Scientist: The starting design is a 65-residue minibinder against the TY-Chap N-terminal domain-containing protein from Couchioplanes caeruleus.

Starting design: MEEFKKMIEFAAKNPKKANRVIRRKVVELYLEKKGALTEEAILKHLEKISNDKEYLIKIAKELLQ

Target: MTQDLGRRLPLLPVGDIVILQSGAHYTQVHRDTDELDVEAVSNHHLPAHQQLSAAQQEQLAAAGWTRPAPPATYNWWIRQPAPFSTRDGLRLAERMVAALRDVYGIVSPDTLVEQTDNILD

Computed backbone of the complex, before any changes:
Amino acid sequence: MTQDLGRRLPLLPVGDIVILQSGAHYTQVHRDTDELDVEAVSNHHLPAHQQLSAAQQEQLAAAGWTRPAPPATYNWWIRQPAPFSTRDGLRLAERMVAALRDVYGIVSPDTLVEQTDNILD
Amino acid sequence: MEEFKKMIEFAAKNPKKANRVIRRKVVELYLEKKGALTEEAILKHLEKISNDKEYLIKIAKELLQ
């Protein structure tokens, strides 16, 4: 999953969104004109019984995710400007999968559902 | 407006997954339709969305009418 996703990310058409989800937990990437805009779900969108602890939030920060700052951003985020190398794609995909595994506790990647869409066409 | 129809539909169906680019564009289109497009108005509407999870859905649906 991670290697296949990572090889796809540099090649995403403008407007593509890829979402990895298990229940309320998700990470996603949106290909905008000049960047990949990556998000990990935050307490702003998580239900009360699934709120991230302070320690879990520090794990996301330590892994390189930027803290949400409403109203500008609601989720944890990473932005990768173009041009994209294969290494960039693999690194971003690992961050998306690792957040789900290591912070949100999704132990098996087989339980993750991948959704794709294009919001321009 | 037609080039952004899918984006607006995505925001209406998946408001939690509408990132900063999508949210801003939806607000811009809404304010443009109302003849009130300014940076100050955009920021006020983005703040309203952050405090009311249903507001993004409301304006997106209004744009799709």

How does the binder sit?

Colleague: Every structure and effect here is a prediction, and none is a measurement. The binder's first helix rests against target I119 through K6, M7 and F10. The following loop, carrying K16, K17 and N19, crosses the target's strands at Y26, Q28 and H30. Helix 2 begins beside the target's acidic D32, E35 and D37, while helix 3 meets the target loop holding P71 and Y74. This design is our first incumbent, the best so far, on which each variant is built and against which it is judged.

Scientist: What does the binder mutation R23K do?

Colleague: Predicted affinity falls sharply. In helix 2, arginine hydrogen-bonds to the backbone of target A72 and leans on target Y74. Lysine only grazes target H45, and helix 3 loses some contact with target P71 and Y74. Since the charge is conserved, arginine's reach or its flat guanidinium group probably matters.

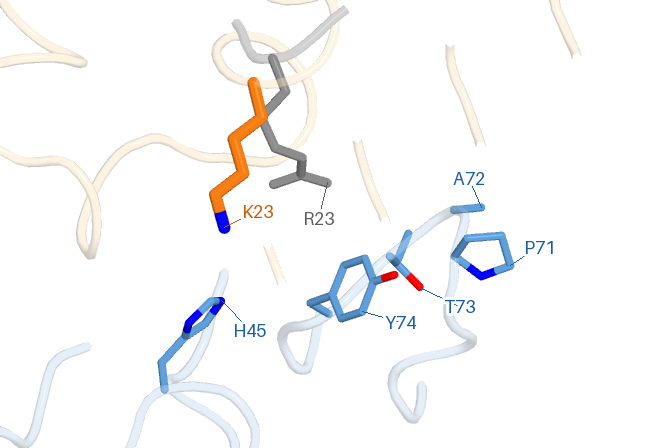
R23K is shown with the old side chain in gray, the new one in orange, and target H45, P71, A72 and Y74 in blue. Only one of the repeated predictions is pictured each time, with dashes for its possible hydrogen bonds; the text follows the consensus of the predictions, so the two can differ.

Scientist: And K16Y+N19Y, both in the binder's loop?

Colleague: That variant is expected to be a much weaker binder. K16 hydrogen-bonds to target Y26 and H45, and N19 to target H30 and D37. With the tyrosines, the binder cannot be placed reliably. The rings may crowd the loop, but neither can be singled out.

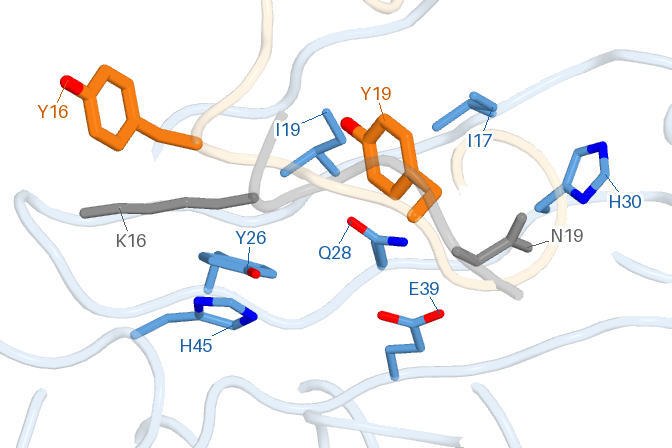
K16Y+N19Y appears with target Y26, Q28, H30, E39 and H45.

Scientist: What about F10W+K17E?

Colleague: The predicted effect is strongly negative. In the incumbent, F10 lies against target I17 and I119, while K17 stretches over target I19, Y26 and Q28 and hydrogen-bonds to target Q21. The variant's placement is uncertain. A carboxylate may suit that partly nonpolar surface poorly, though the mutations are not separated here.

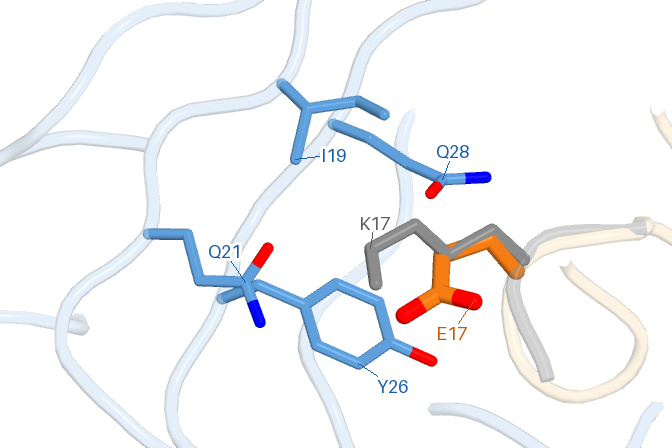
K17E is laid onto the incumbent's pose beside target I19, Q21, Y26 and Q28.

Scientist: How does E3L, early in helix 1, fare?

Colleague: It is predicted to be very harmful. Glutamate hardly reaches target L120, whereas leucine settles against it, but the whole binder shifts. Although K17 gains a salt bridge to target D117, K6 leaves target I119 and D121, and M7 loses its backbone hydrogen bond to target I119. The new hydrophobic contact seems to come at the expense of a better alignment.

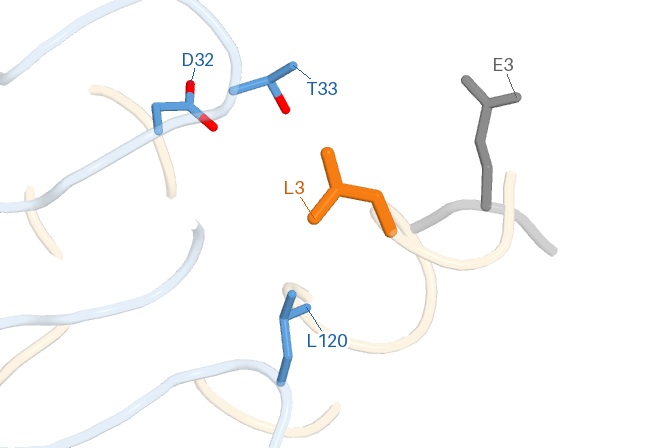
E3L is shown near target D32, T33 and L120, with the old binder laid onto the new pose.

Scientist: What happens with K6Y+I22R?

Colleague: Predicted affinity falls steeply. Both K6 and helix 2's I22 normally touch target I119, and the variant has no dependable docking. Putting a charge against that hydrophobic side chain is a plausible cost, but the tyrosine could also contribute.

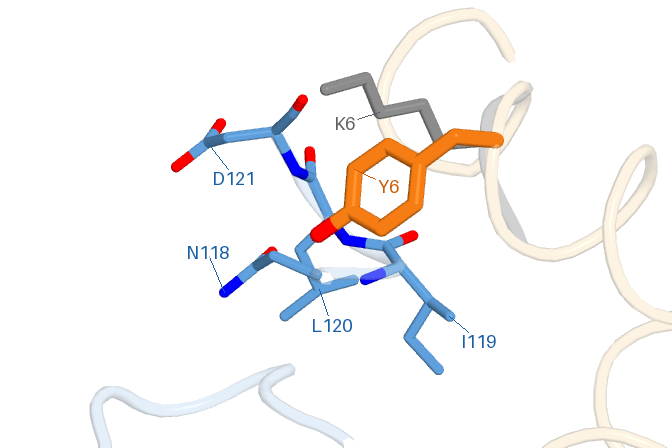
K6Y is overlaid on the incumbent's pose with target N118, I119, L120 and D121.

Scientist: And K16Q+S50N?

Colleague: A much weaker binder is expected. Glutamine keeps the backbone hydrogen bond to target Y26 but lacks lysine's bond to the backbone of target H45. In helix 3, serine fits against target P71 and Y74, with a backbone hydrogen bond to the latter, while asparagine only skims that area. Binder I49 also loses target Y74. Either site could be responsible.

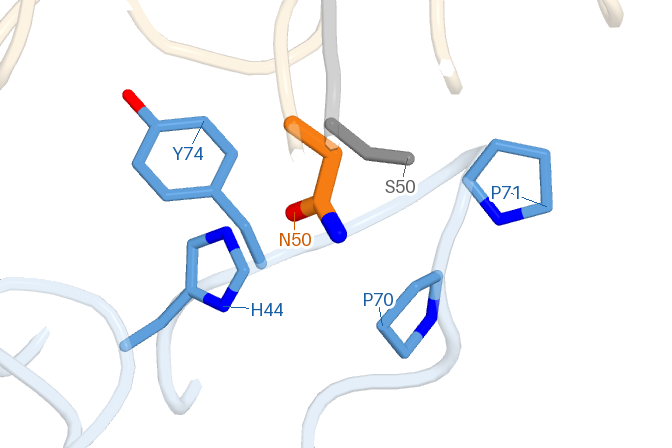
S50N is drawn with target H44, P70, P71 and Y74.

Scientist: What does R23M give?

Colleague: A large negative predicted effect. Methionine preserves the contact with target Y74 but cannot donate arginine's hydrogen bond to target A72. Taken with R23K, this suggests that neither charge nor nonpolar contact alone replaces arginine.

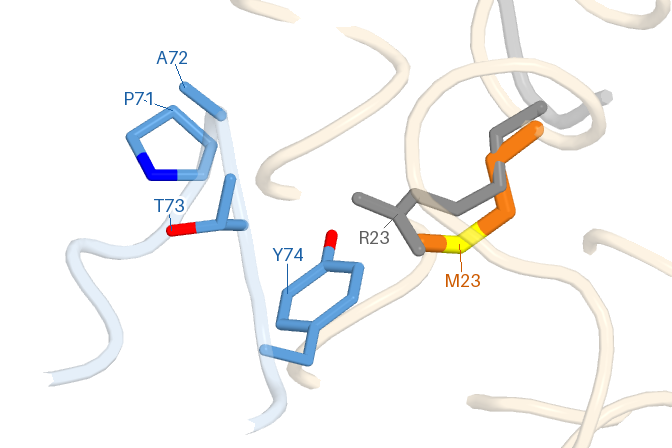
R23M appears beside target P71, A72, T73 and Y74.

Scientist: How about K17F+V21K?

Colleague: Predicted affinity rises, and this becomes the incumbent. Phenylalanine gives up the hydrogen bond to target Q21 but lies against target I19, Q21 and Y26, keeping the backbone bond to target Q28. In helix 2, valine merely touches target H30 and D32, whereas lysine forms salt bridges with target D32, E35 and D37. A ring on a partly nonpolar surface and a cation in an acidic patch both make sense, though their shares are unknown. Nearby, N14 gains a hydrogen bond to target Q115, and K16 switches from target H45 to the backbone of target G23.

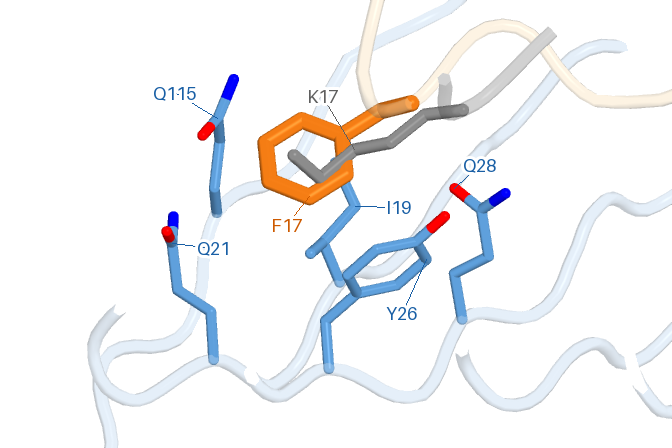
K17F is shown among target I19, Q21, Y26, Q28 and Q115.

Scientist: On that background, what does R23A+L43V do?

Colleague: It is predicted to be severely harmful. In this incumbent R23 hydrogen-bonds to target H45, while alanine finds no lasting partner. K53, in helix 4, also loses its bond to that histidine. In helix 3, valine touches target P71 as leucine does. The earlier replacements of R23 make alanine the likelier cause, without proving it.

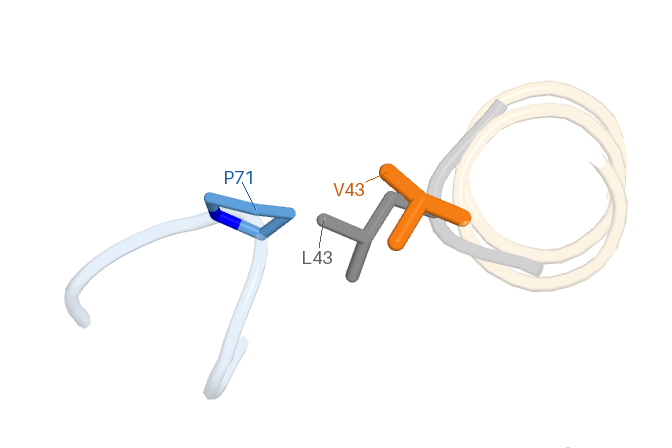
L43V is drawn next to target P71.

Scientist: And S50Y?

Colleague: Predicted affinity is about level, so the incumbent stays. Tyrosine keeps serine's contact with target Y74, extends to target H44 and H45, and hydrogen-bonds to the backbone of target H44. However, R23 and K53 lose their bonds to target H45, and N14 its bond to target Q115. Gains and losses may cancel.

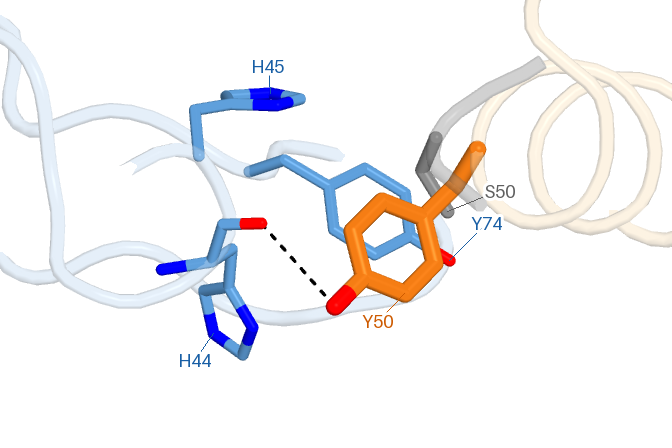
S50Y appears with target H44, H45 and Y74.

Scientist: What comes of F10K+K16L?

Colleague: The variant is expected to be a far weaker binder. Lysine at position 10 gains a salt bridge to target D117 but abandons target I17. Leucine at 16 touches target I19 and Y26 without the hydrogen bonds to target G23 and Y26. Helix 1 also loses contacts around target I119. The salt bridge apparently cannot repay these combined losses.

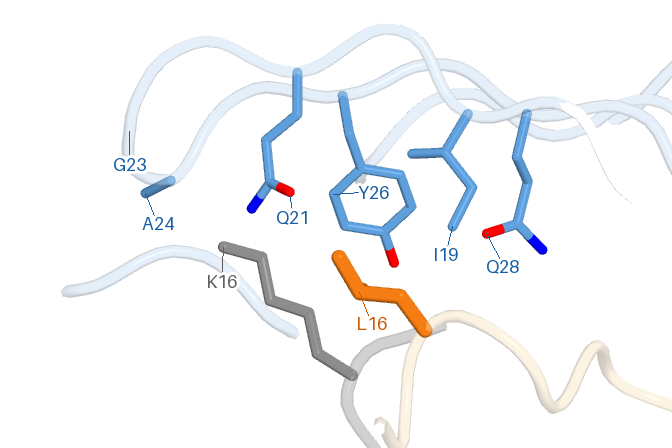
K16L is shown with target I19, Q21, G23 and Y26.

Scientist: What about F10W alone?

Colleague: It is predicted to be harmless, with no clear gain, and is not kept. Tryptophan covers target I17 and I119 as phenylalanine does and adds a hydrogen bond to target D117, while K6 and M7 lose some contact with target I119. This tolerance points toward K17E as the problem in F10W+K17E, although the background differs.

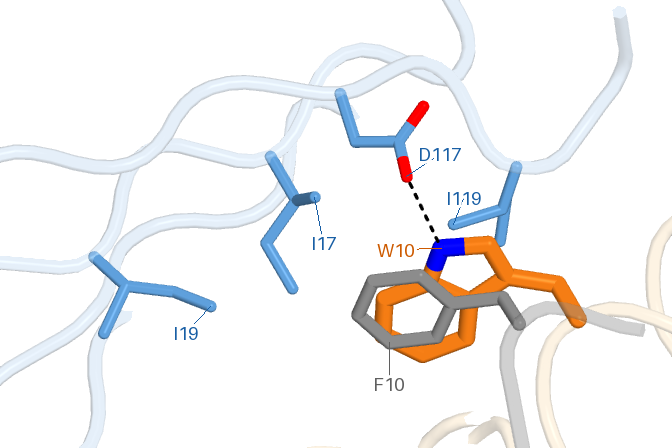
F10W is drawn among target I17, I19, D117 and I119.

Scientist: How does N19D turn out?

Colleague: The predicted effect is positive, and N19D joins the incumbent. Aspartate retains asparagine's hydrogen bond to target H30 and also nestles against that residue, despite the like charge of target E39 close by. A carboxylate may be a better partner for the histidine, and binder K21 might soften the repulsion.

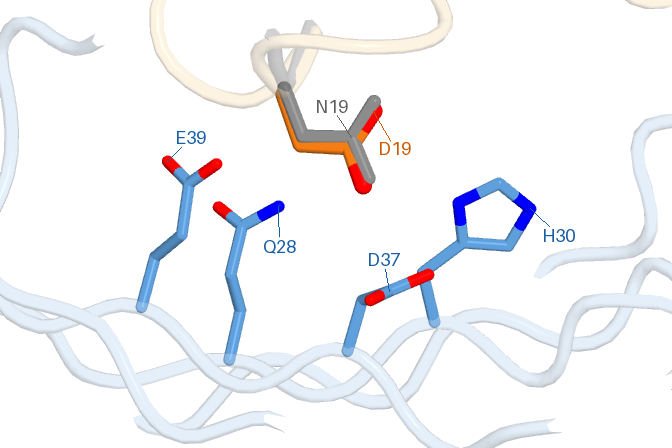
N19D appears beside target Q28, H30, D37 and E39.

Scientist: And E47V, in helix 3?

Colleague: Predicted affinity falls. Glutamate only brushes target Y74, while valine rests on target P71. R20 gains a salt bridge to target E35, and R23 loses its bond to target H45. S50Y loses that bond too without a net cost, so the contacts do not clearly explain this result.

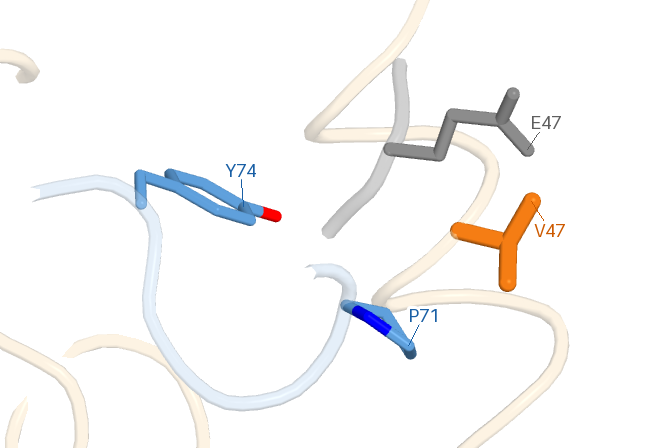
E47V is shown with target P71 and Y74.

Scientist: What is the effect of K6M+L46W?

Colleague: Strongly negative, by prediction. Methionine lies along target I119, L120 and D121 but lacks lysine's hydrogen bond to the backbone of target D121. In helix 3, leucine scarcely meets target Y74, whereas tryptophan bonds to the backbone of target P71. Meanwhile L43 loses that proline, and R23 and K53 lose their bonds to target H45. The bulky ring may displace its neighbors, though either mutation could carry the cost.

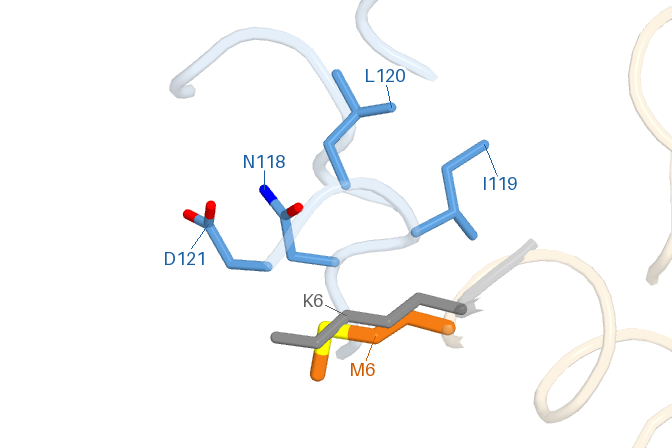
K6M is drawn alongside target N118, I119, L120 and D121.

Scientist: What about R20A+S50N?

Colleague: Predicted affinity is essentially unchanged, and the incumbent stands. Position 20 bonds to target E39 through its backbone, which alanine does too, and asparagine preserves serine's contact with target Y74. That casts suspicion on K16Q in the earlier K16Q+S50N, although asparagine sits differently there.

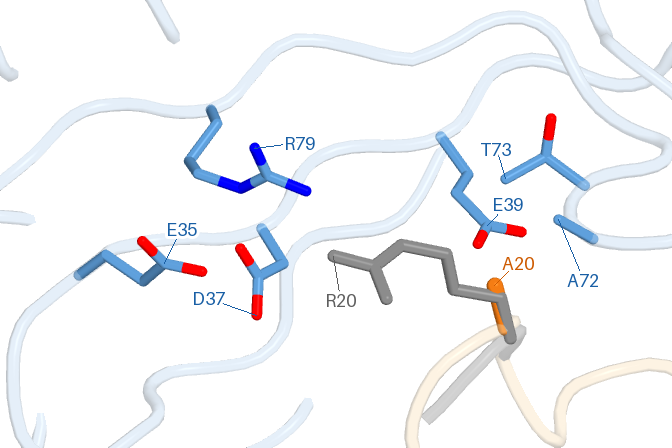
R20A appears with target E35, D37, E39 and R79.

Scientist: And K16P+K21L?

Colleague: This is expected to be a much weaker binder. Proline keeps the contacts with target Y26 but loses the bond to target G23. Leucine still touches target D32 and D37, but the salt bridges vanish. Leaving those acids without a countercharge is probably costly, and proline may also strain the loop.

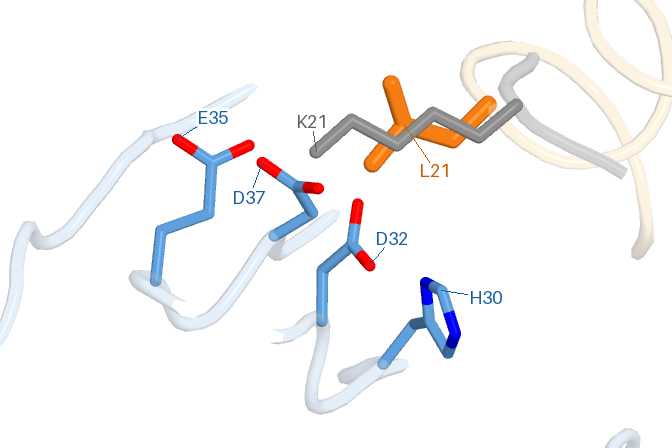
K21L is shown facing target H30, D32, E35 and D37.

Scientist: Which design comes out best overall?

Colleague: The one carrying K17F+N19D+V21K. Its predicted affinity is far above the starting design's, and its interface is modelled with confidence.

Final design: MEEFKKMIEFAAKNPKFADRKIRRKVVELYLEKKGALTEEAILKHLEKISNDKEYLIKIAKELLQ

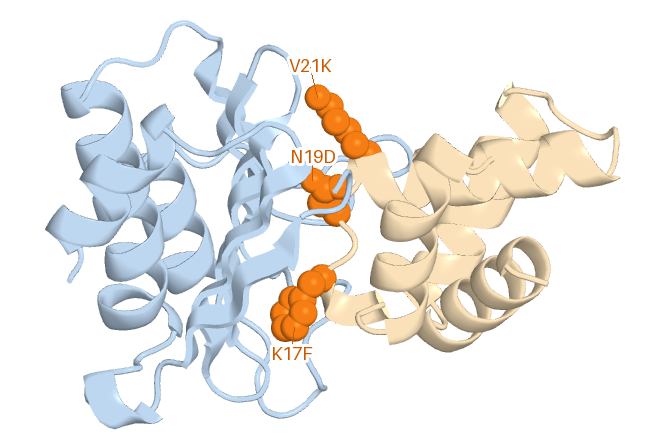
The whole complex shows the target in pale blue and the binder in pale orange, with the side chains of K17F+N19D+V21K as orange spheres.

Scientist: So what does this target want from a binder?

Colleague: The predictions favor an aromatic ring at binder position 17 over target I19 and Y26, together with lysine at 21 among target D32, E35 and D37, a benefit seen only as a pair. Between them, aspartate at 19 is preferred to asparagine against target H30. On one flank, phenylalanine or tryptophan at 10 covers target I17 and I119, with K6, M7 and I22 also gathered around target I119. On the other, arginine at 23 is favored over lysine or methionine. Lysine at 16 looks worth keeping, although it is only ever replaced alongside another mutation, and positions 20 and 50 appear more forgiving.

The predictions argue against an acid at 17, a nonpolar residue at 21 or a charge at 10 or 22, though these warnings rest on paired mutations. They also disfavor leucine at 3 and valine at 47, where a new hydrophobic contact at the edge comes with lower predicted affinity overall.